# Interface mutations in a minibinder against 5-formyltetrahydrofolate cyclo-ligase

Target, 5-formyltetrahydrofolate cyclo-ligase from Bacillota: MENKSDLRKKMLNIRNNMEKDDSSEKSAVIIEKLTALDIYEKARVVFVYMAFNNEVETMTLIKKMLQEKKRVVIPYTDTVNTAIIPSELKSVEEDLVKSKFGYYEPAKDKILPVKPEEFDLVVVPGVVFDKNLNRIGFGKGYYDRILCSLKDGAKAVAVAYDFQVLDEVPSEEHDIKMDMIITEKNMYKN

Starting binder, 88 residues: MISLEEAYKNLSNPEKAAKIFAEALKYADEETLKKVAEKIEEAGPLEGQIELYFQLGEKLPFRPEALYFYNLAFAAEKELERRKREKQ

Here is the predicted structure of the unmutated complex.
Amino acid sequence: MENKSDLRKKMLNIRNNMEKDDSSEKSAVIIEKLTALDIYEKARVVFVYMAFNNEVETMTLIKKMLQEKKRVVIPYTDTVNTAIIPSELKSVEEDLVKSKFGYYEPAKDKILPVKPEEFDLVVVPGVVFDKNLNRIGFGKGYYDRILCSLKDGAKAVAVAYDFQVLDEVPSEEHDIKMDMIITEKNMYKN
Amino acid sequence: MISLEEAYKNLSNPEKAAKIFAEALKYADEETLKKVAEKIEEAGPLEGQIELYFQLGEKLPFRPEALYFYNLAFAAEKELERRKREKQ
Repeated sequence: MENKSDLRKKMLNIRNNMEKDDSSEKSAVIIEKLTALDIYEKARVVFVYMAFNNEVETMTLIKKMLQEKKRVVIPYTDTVNTAIIPSELKSVEEDLVKSKFGYYEPAKDKILPVKPEEFDLVVVPGVVFDKNLNRIGFGKGYYDRILCSLKDGAKAVAVAYDFQVLDEVPSEEHDIKMDMIITEKNMYKN
Repeated sequence: MISLEEAYKNLSNPEKAAKIFAEALKYADEETLKKVAEKIEEAGPLEGQIELYFQLGEKLPFRPEALYFYNLAFAAEKELERRKREKQ
């Protein structure tokens, strides 16, 4: 079994080489599958990442959730405290700024912190997943910390391209598994 | 605070340099990260740059910073492959 570092390099290289039209088409399928779920329909407070670097695109999902009057929460990276702060997004047009690296995040004067205990649904990014619902992200585990703080009944749903899902990846017994992984081809759940 | 000059002295050892860079850049802004990338690009052969960029992607604490260096690594790999094809 390849180690986590080698798996990340392999999967990031494949994803980085995706054509934009292909990634957008697959993202639309994935988001349609997500929004058709009962767990999505019932969720009032949703924590969702801002897509960057050929990740599954989430902007159409974010706009849809705002139109449906759900509370949309996005990450703000606080480099001073080495933390991710969940921040409520009220308006795509007014609350976001584009970083020099090209990702979107809340403008500093628009940060509205939300506790992870309030989330009903977390839309989770990752680099590699497996059919047992394990996730490999980046090495510092900041998403894992948020996932540890979820209330009972909250769901962690990963969105990924199907090539990112392997039969098995390295994992520890205490690692936090996803409740579901949605790809353009499949829905993985227990 | 760990000095960037110490990191630059270690460019011949990508794993060591990456550890020093990751600590020095923990709170760095994007402009500083871009300047570091430029200095690494100037430093020598693509093979050393590729390894250093991957190690930074593995060690930096935040997703966007990590992805930035992974992208530099992939771009350097493409350039290295291009040079090999021209040699053939």

The target site comprised a helical face running from S5 to N17, a loop region containing M50, E55 and F138, a patch around T77, T82 and Y142, and a loop bearing K100 and F101. The binder engaged it mainly through helix 5 and the preceding loop, with further contacts from helices 2 to 4.

All structures were modelled, and every reported effect rests on a computed assessment of the interface rather than a measurement. Each mutant was built on, and compared with, the best design so far, termed the incumbent.

## 1. F74E

F74E was predicted to destabilize the complex severely. On binder helix 5, F74 had rested against target L12, N13 and N16, whereas the mutant could not be placed reliably. A charged carboxylate may be poorly accommodated beside the nonpolar L12.

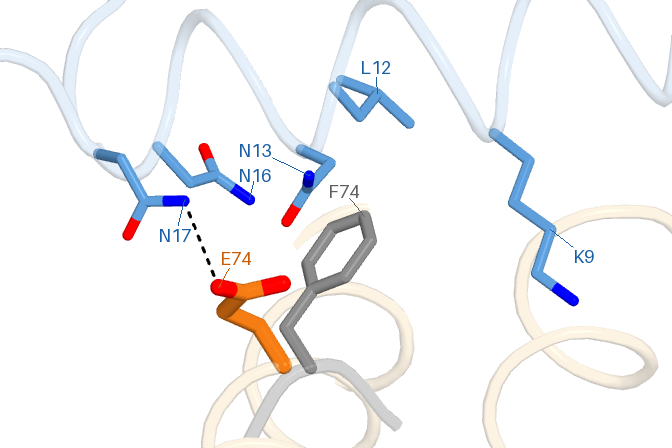
F74E near target L12, N13 and N16, with the old side chain in gray, the new one in orange and target residues in blue. Dashes in these pictures mark polar contacts in a single prediction; only those that persist from model to model count as bonds in the text.

## 2. E51A and P61R

Predicted affinity decreased with E51A and P61R. Binder E51, on helix 4, had made no consistent target contact, and loop residue P61 had only grazed target T82, K140 and Y142. The mutant's binding mode was uncertain. Losing proline may have loosened the loop, but neither mutation was tested alone.

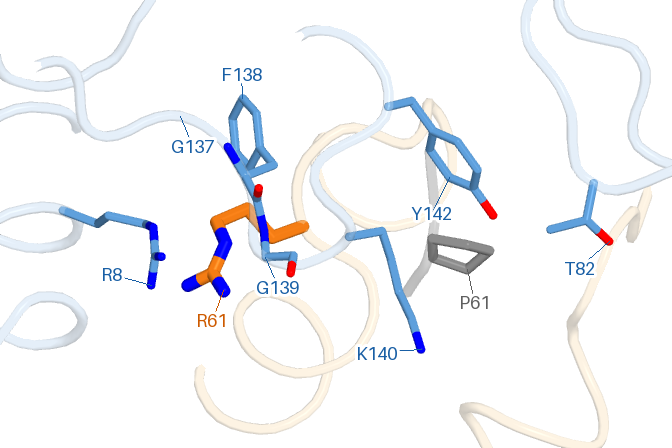
P61R, with the mutant overlaid on the earlier pose, near target T82, K140 and Y142.

## 3. L60A and K78R

Together, L60A and K78R were predicted to be helpful, and both were carried forward. Binder A60 brushed target G139, where leucine had lacked a regular partner, while R78 exchanged lysine's hydrogen bond to target N17 for marginal contact with N16 and N17. Elsewhere, binder F62 reached target I84 and the binder A28 backbone hydrogen-bonded to target K100, although some contacts from helices 2 and 3 disappeared. The gain could not be assigned to either mutation.

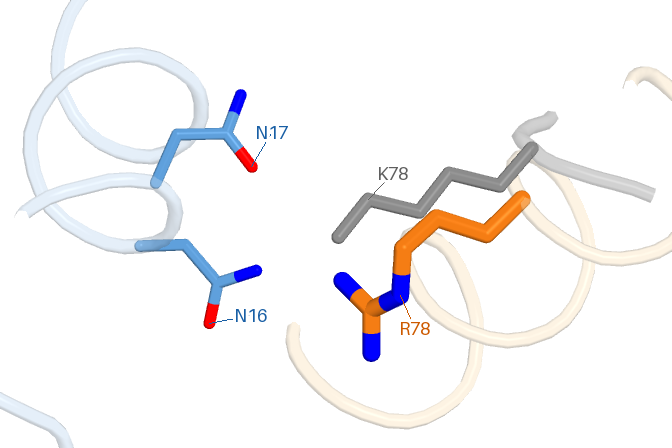
K78R beside target N16 and N17.

## 4. A28I

A28I was predicted to be tolerated, with no clear change, so the incumbent was retained. This binder loop position lost its backbone hydrogen bond to target K100, and binder E30 and L33 also left that lysine. These particular contacts therefore appeared dispensable.

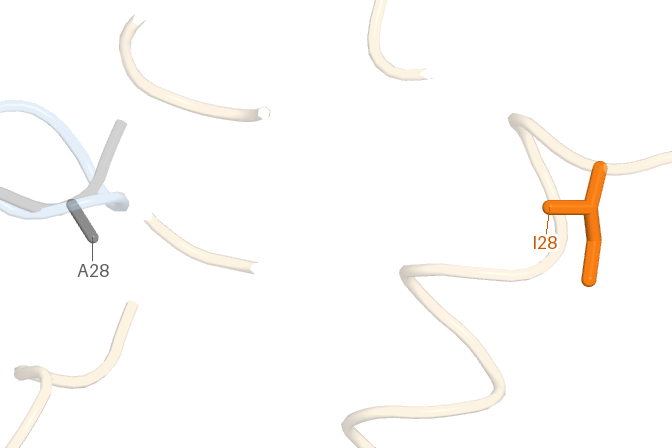
A28I, with the old binder overlaid on the new pose and no target residue close enough to draw.

## 5. F74N

F74N was predicted to stabilize the complex and joined the incumbent. Asparagine gave up the ring's packing against target L12 and N13 but hydrogen-bonded to N16. Binder L67 now contacted target L12, and binder R78 hydrogen-bonded to target N17. A neutral amide, able to both donate and accept hydrogen bonds, plausibly suited this asparagine-rich face better than phenylalanine or glutamate.

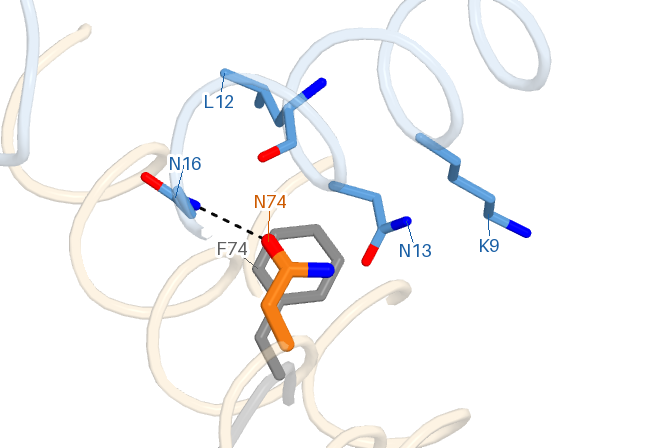
F74N beside target L12, N13 and N16.

## 6. Y68Q

The Y68Q mutant was expected to be a much weaker binder. On helix 5, binder Y68 had lain against target F101, while glutamine only skimmed target F52 and N53. The loss of packing between aromatic rings was a likely cause.

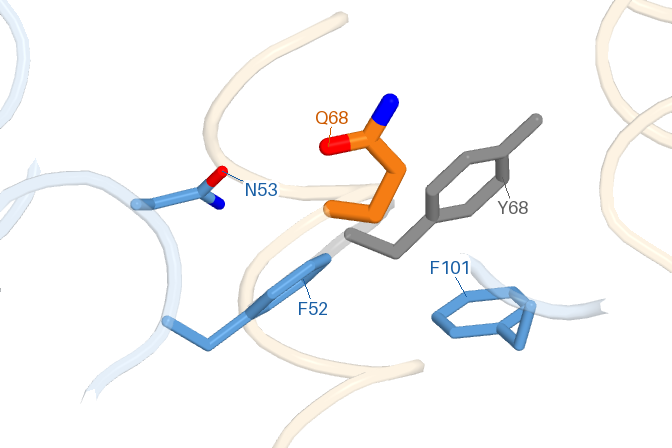
Y68Q among target F52, N53 and F101.

## 7. A28F and Y70F

Combining A28F with Y70F was predicted to be highly damaging. Binder residue 28 lost its backbone hydrogen bond to target K100. On helix 5, binder F70 kept tyrosine's contacts with target L12 and F138 but not those with R8 and K9. This mutant alone could not separate the two effects.

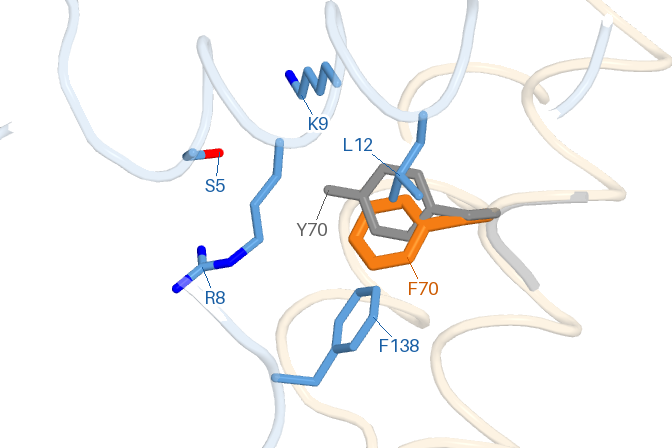
Y70F in the double mutant, near target R8, K9, L12 and F138.

## 8. A28E and Y70D

Predicted affinity decreased sharply with A28E and Y70D, and no dependable pose emerged. Binder A28 had bonded to target K100 through its backbone, and binder Y70 had spanned target R8, K9, L12 and F138. A short, charged aspartate probably could not replace that ring despite the basic residues nearby, although A28E may also have contributed.

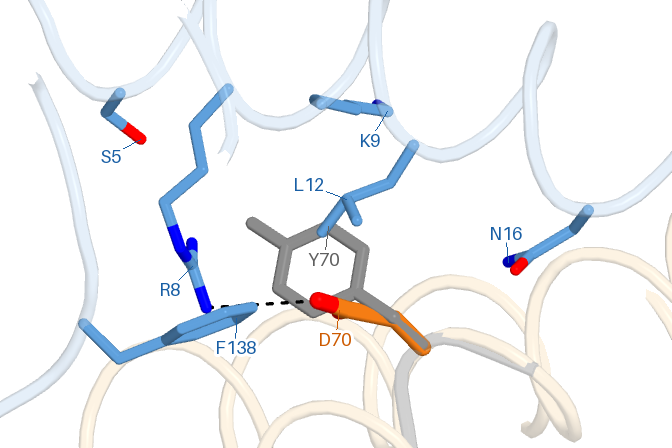
Y70D near target R8, K9, L12 and F138.

## 9. Y70F

Y70F alone was predicted to be very harmful, so a large loss did not require A28F. The ring again kept target L12 and F138 while losing R8 and K9, and binder L67 separated from target L12. The hydroxyl presumably extended the side chain toward the basic residues, though no specific hydrogen bond was identified.

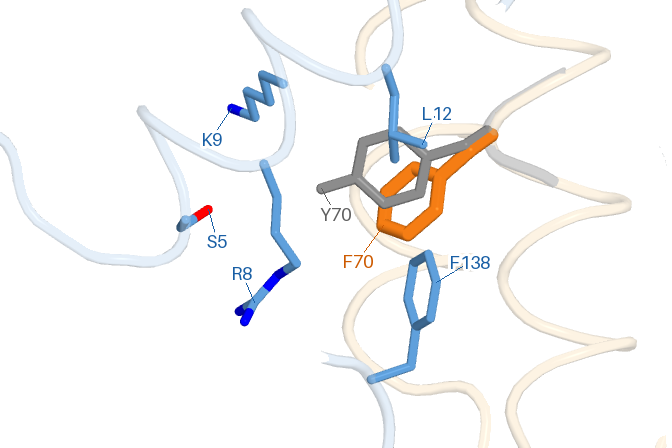
Y70F as a single mutation, near target R8, K9, L12 and F138.

## 10. R63N

R63N was predicted to destabilize the complex greatly. From helix 5, binder R63 had formed a salt bridge with target E55, hydrogen-bonded to the M50 backbone, and lain against Y49 and P125. The mutant had no well-defined pose, consistent with asparagine lacking both the reach and the charge for these interactions.

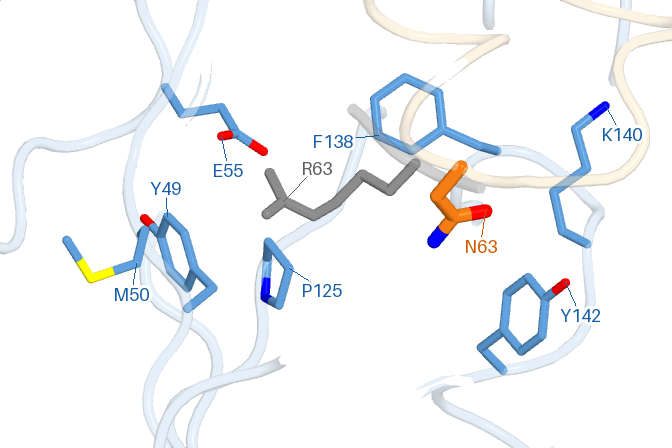
R63N among target Y49, M50, E55 and P125.

## 11. N71S

With N71S, predicted affinity decreased steeply. Binder N71 had leaned against target N53, whereas serine made only glancing contact with N16 and N53. Serine may have been too small to fill this space beside helix 5. Binder L67 and F69 also lost contact with target L12 and F101, respectively.

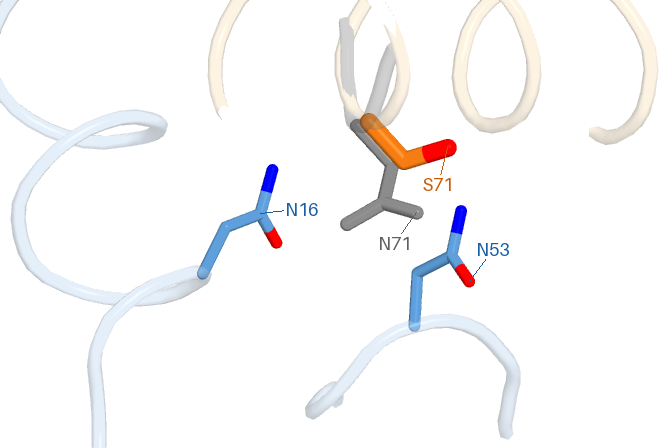
N71S near target N16 and N53.

## 12. R78L

R78L was predicted to be strongly damaging. Binder R78 had hydrogen-bonded to target N17, which leucine scarcely reached. A new bond from binder N74 to N17 did not compensate, suggesting that a long polar side chain suited this end of helix 5.

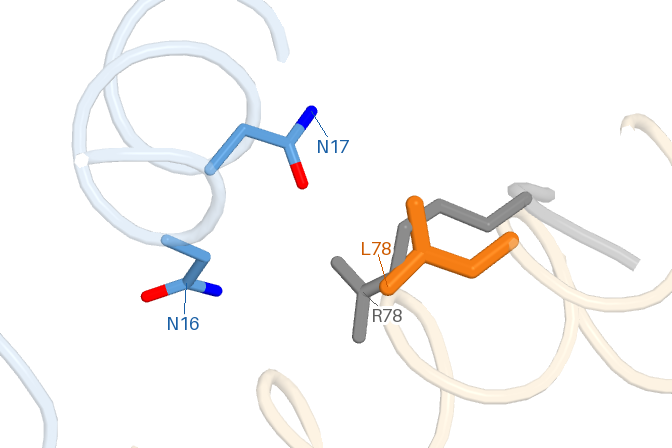
R78L beside target N16 and N17.

## 13. R63Y

R63Y was expected to give a weaker binder, though the loss was smaller than with R63N. Tyrosine hydrogen-bonded to target E55 and the G126 backbone and packed against P125, V127 and F138. Its length and hydroxyl apparently made up in part for losing arginine's salt bridge and its bond to target M50.

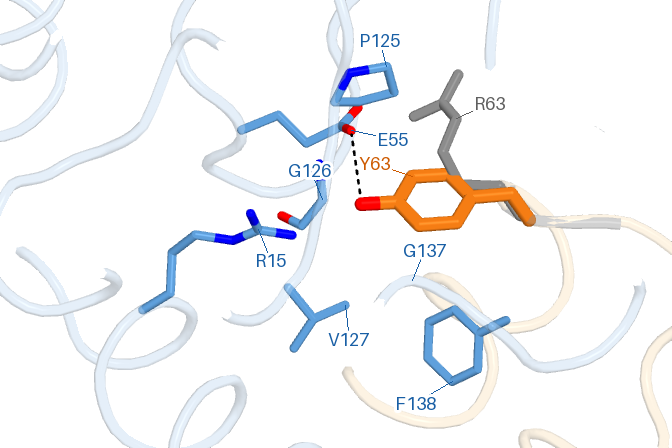
R63Y among target E55, P125, G126, V127 and F138.

## 14. F62Y

F62Y was predicted to destabilize the complex markedly. Binder loop residue F62 had nestled among target T77, T79, T82, A83, I84 and Y142, of which tyrosine retained only T77 and Y142. The pocket may have lacked room or a hydrogen-bonding partner for the added hydroxyl.

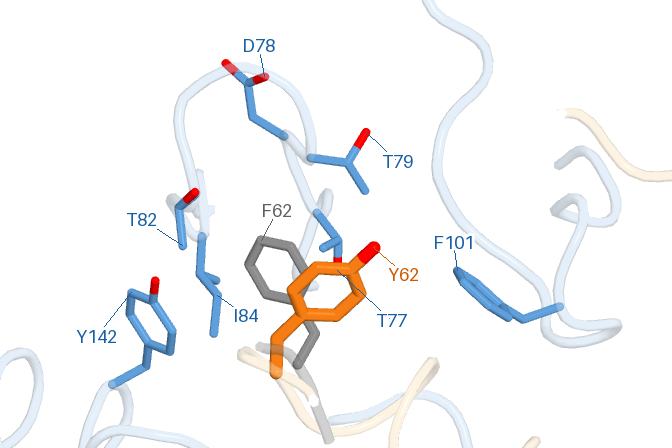
F62Y among target T77, T79, T82, I84 and Y142.

## 15. K26E and E30D

The K26E and E30D pair was predicted to be harmful. Binder K26, on helix 2, had made a backbone hydrogen bond to target K100, and E30, on helix 3, had rested against the same lysine. Neither replacement held a lasting contact, and binder L33 left target K100 and F101. Since similar K100 losses had been tolerated with A28I, the contacts did not fully explain the result.

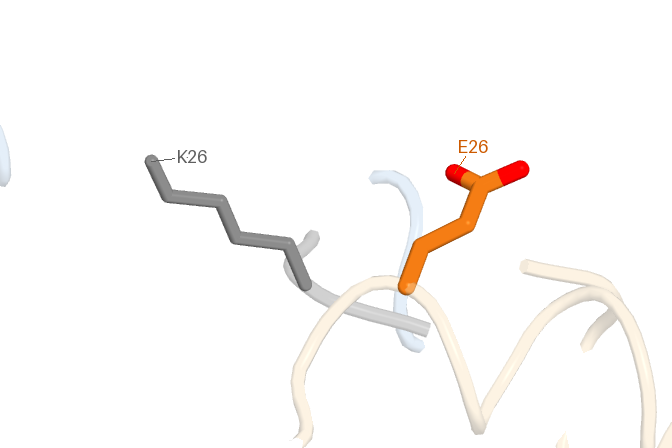
K26E, with the old binder overlaid on the new pose and no target residue close enough to draw.

## 16. N71L

N71L was predicted to be advantageous and was kept. Leucine packed against target N16 in place of asparagine's contact with N53. Binder L4 also reached target N16 and N17, and binder Y27 hydrogen-bonded to target K100 as other contacts with that lysine lapsed. Together with N71S, this suggested that filling space mattered more than polarity at position 71.

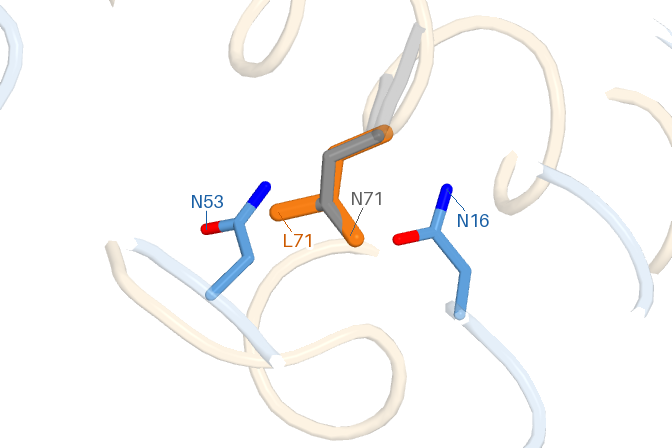
N71L near target N16 and N53.

## 17. Q55L

The Q55L mutant was expected to be a far weaker binder. Neither side chain at this helix 4 position engaged the target consistently, so direct contacts did not explain the loss. Binder L4 lost target N16 and N17, and binder Y27 lost its bond to target K100, possibly through a shift within the binder.

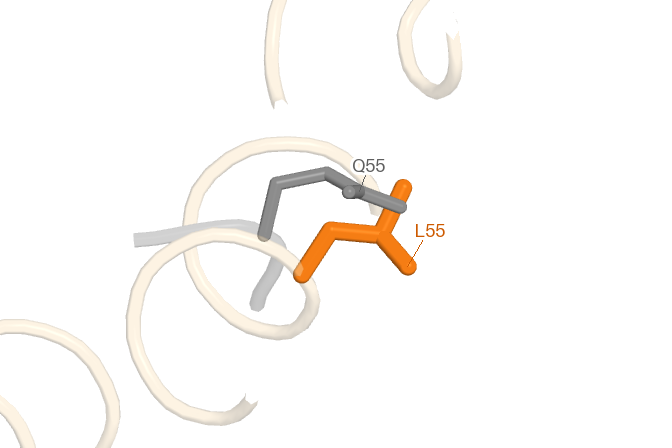
Q55L, with no target residue close enough to draw.

## Final design

Best design overall: MISLEEAYKNLSNPEKAAKIFAEALKYADEETLKKVAEKIEEAGPLEGQIELYFQLGEKAPFRPEALYFYLLANAAERELERRKREKQ

This design carried L60A, N71L, F74N and K78R. Its interface was modelled with confidence, and it was expected to be a much stronger binder than the starting design.

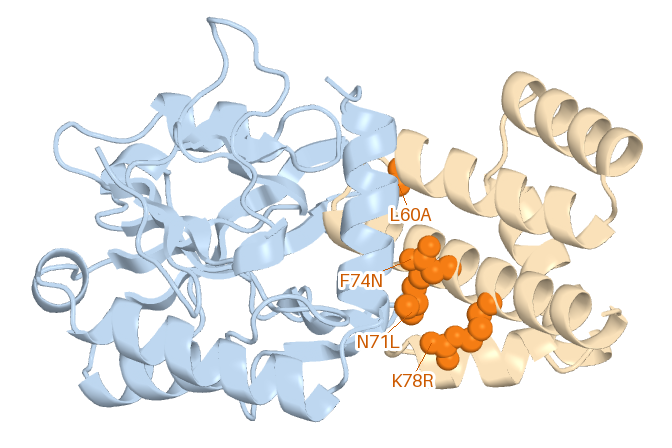
The final complex, with the target in pale blue, the binder in pale orange and side chains that differ from the start as orange spheres.

## What this target wants from a binder

The predictions favored an interface carried by binder helix 5 and the preceding loop. Its main anchors were phenylalanine at 62, in the pocket around target T77 and Y142, and arginine at 63, reaching target E55 and the M50 backbone. Tyrosine was preferred at 68, against target F101, and at 70, against target K9, L12 and F138. Facing target N16 and N17, the predictions favored leucine's bulk at 71, a neutral amide at 74 and a long hydrogen-bond donor such as arginine at 78.

They disfavored adding a hydroxyl at binder position 62 or removing one at 70, as well as neutral replacements at 63, glutamine at 68, a small residue at 71, an acid at 74 and leucine at 78. Contacts with target K100 were more interchangeable, whereas binder Q55 was favored over leucine despite having no regular partner on the target.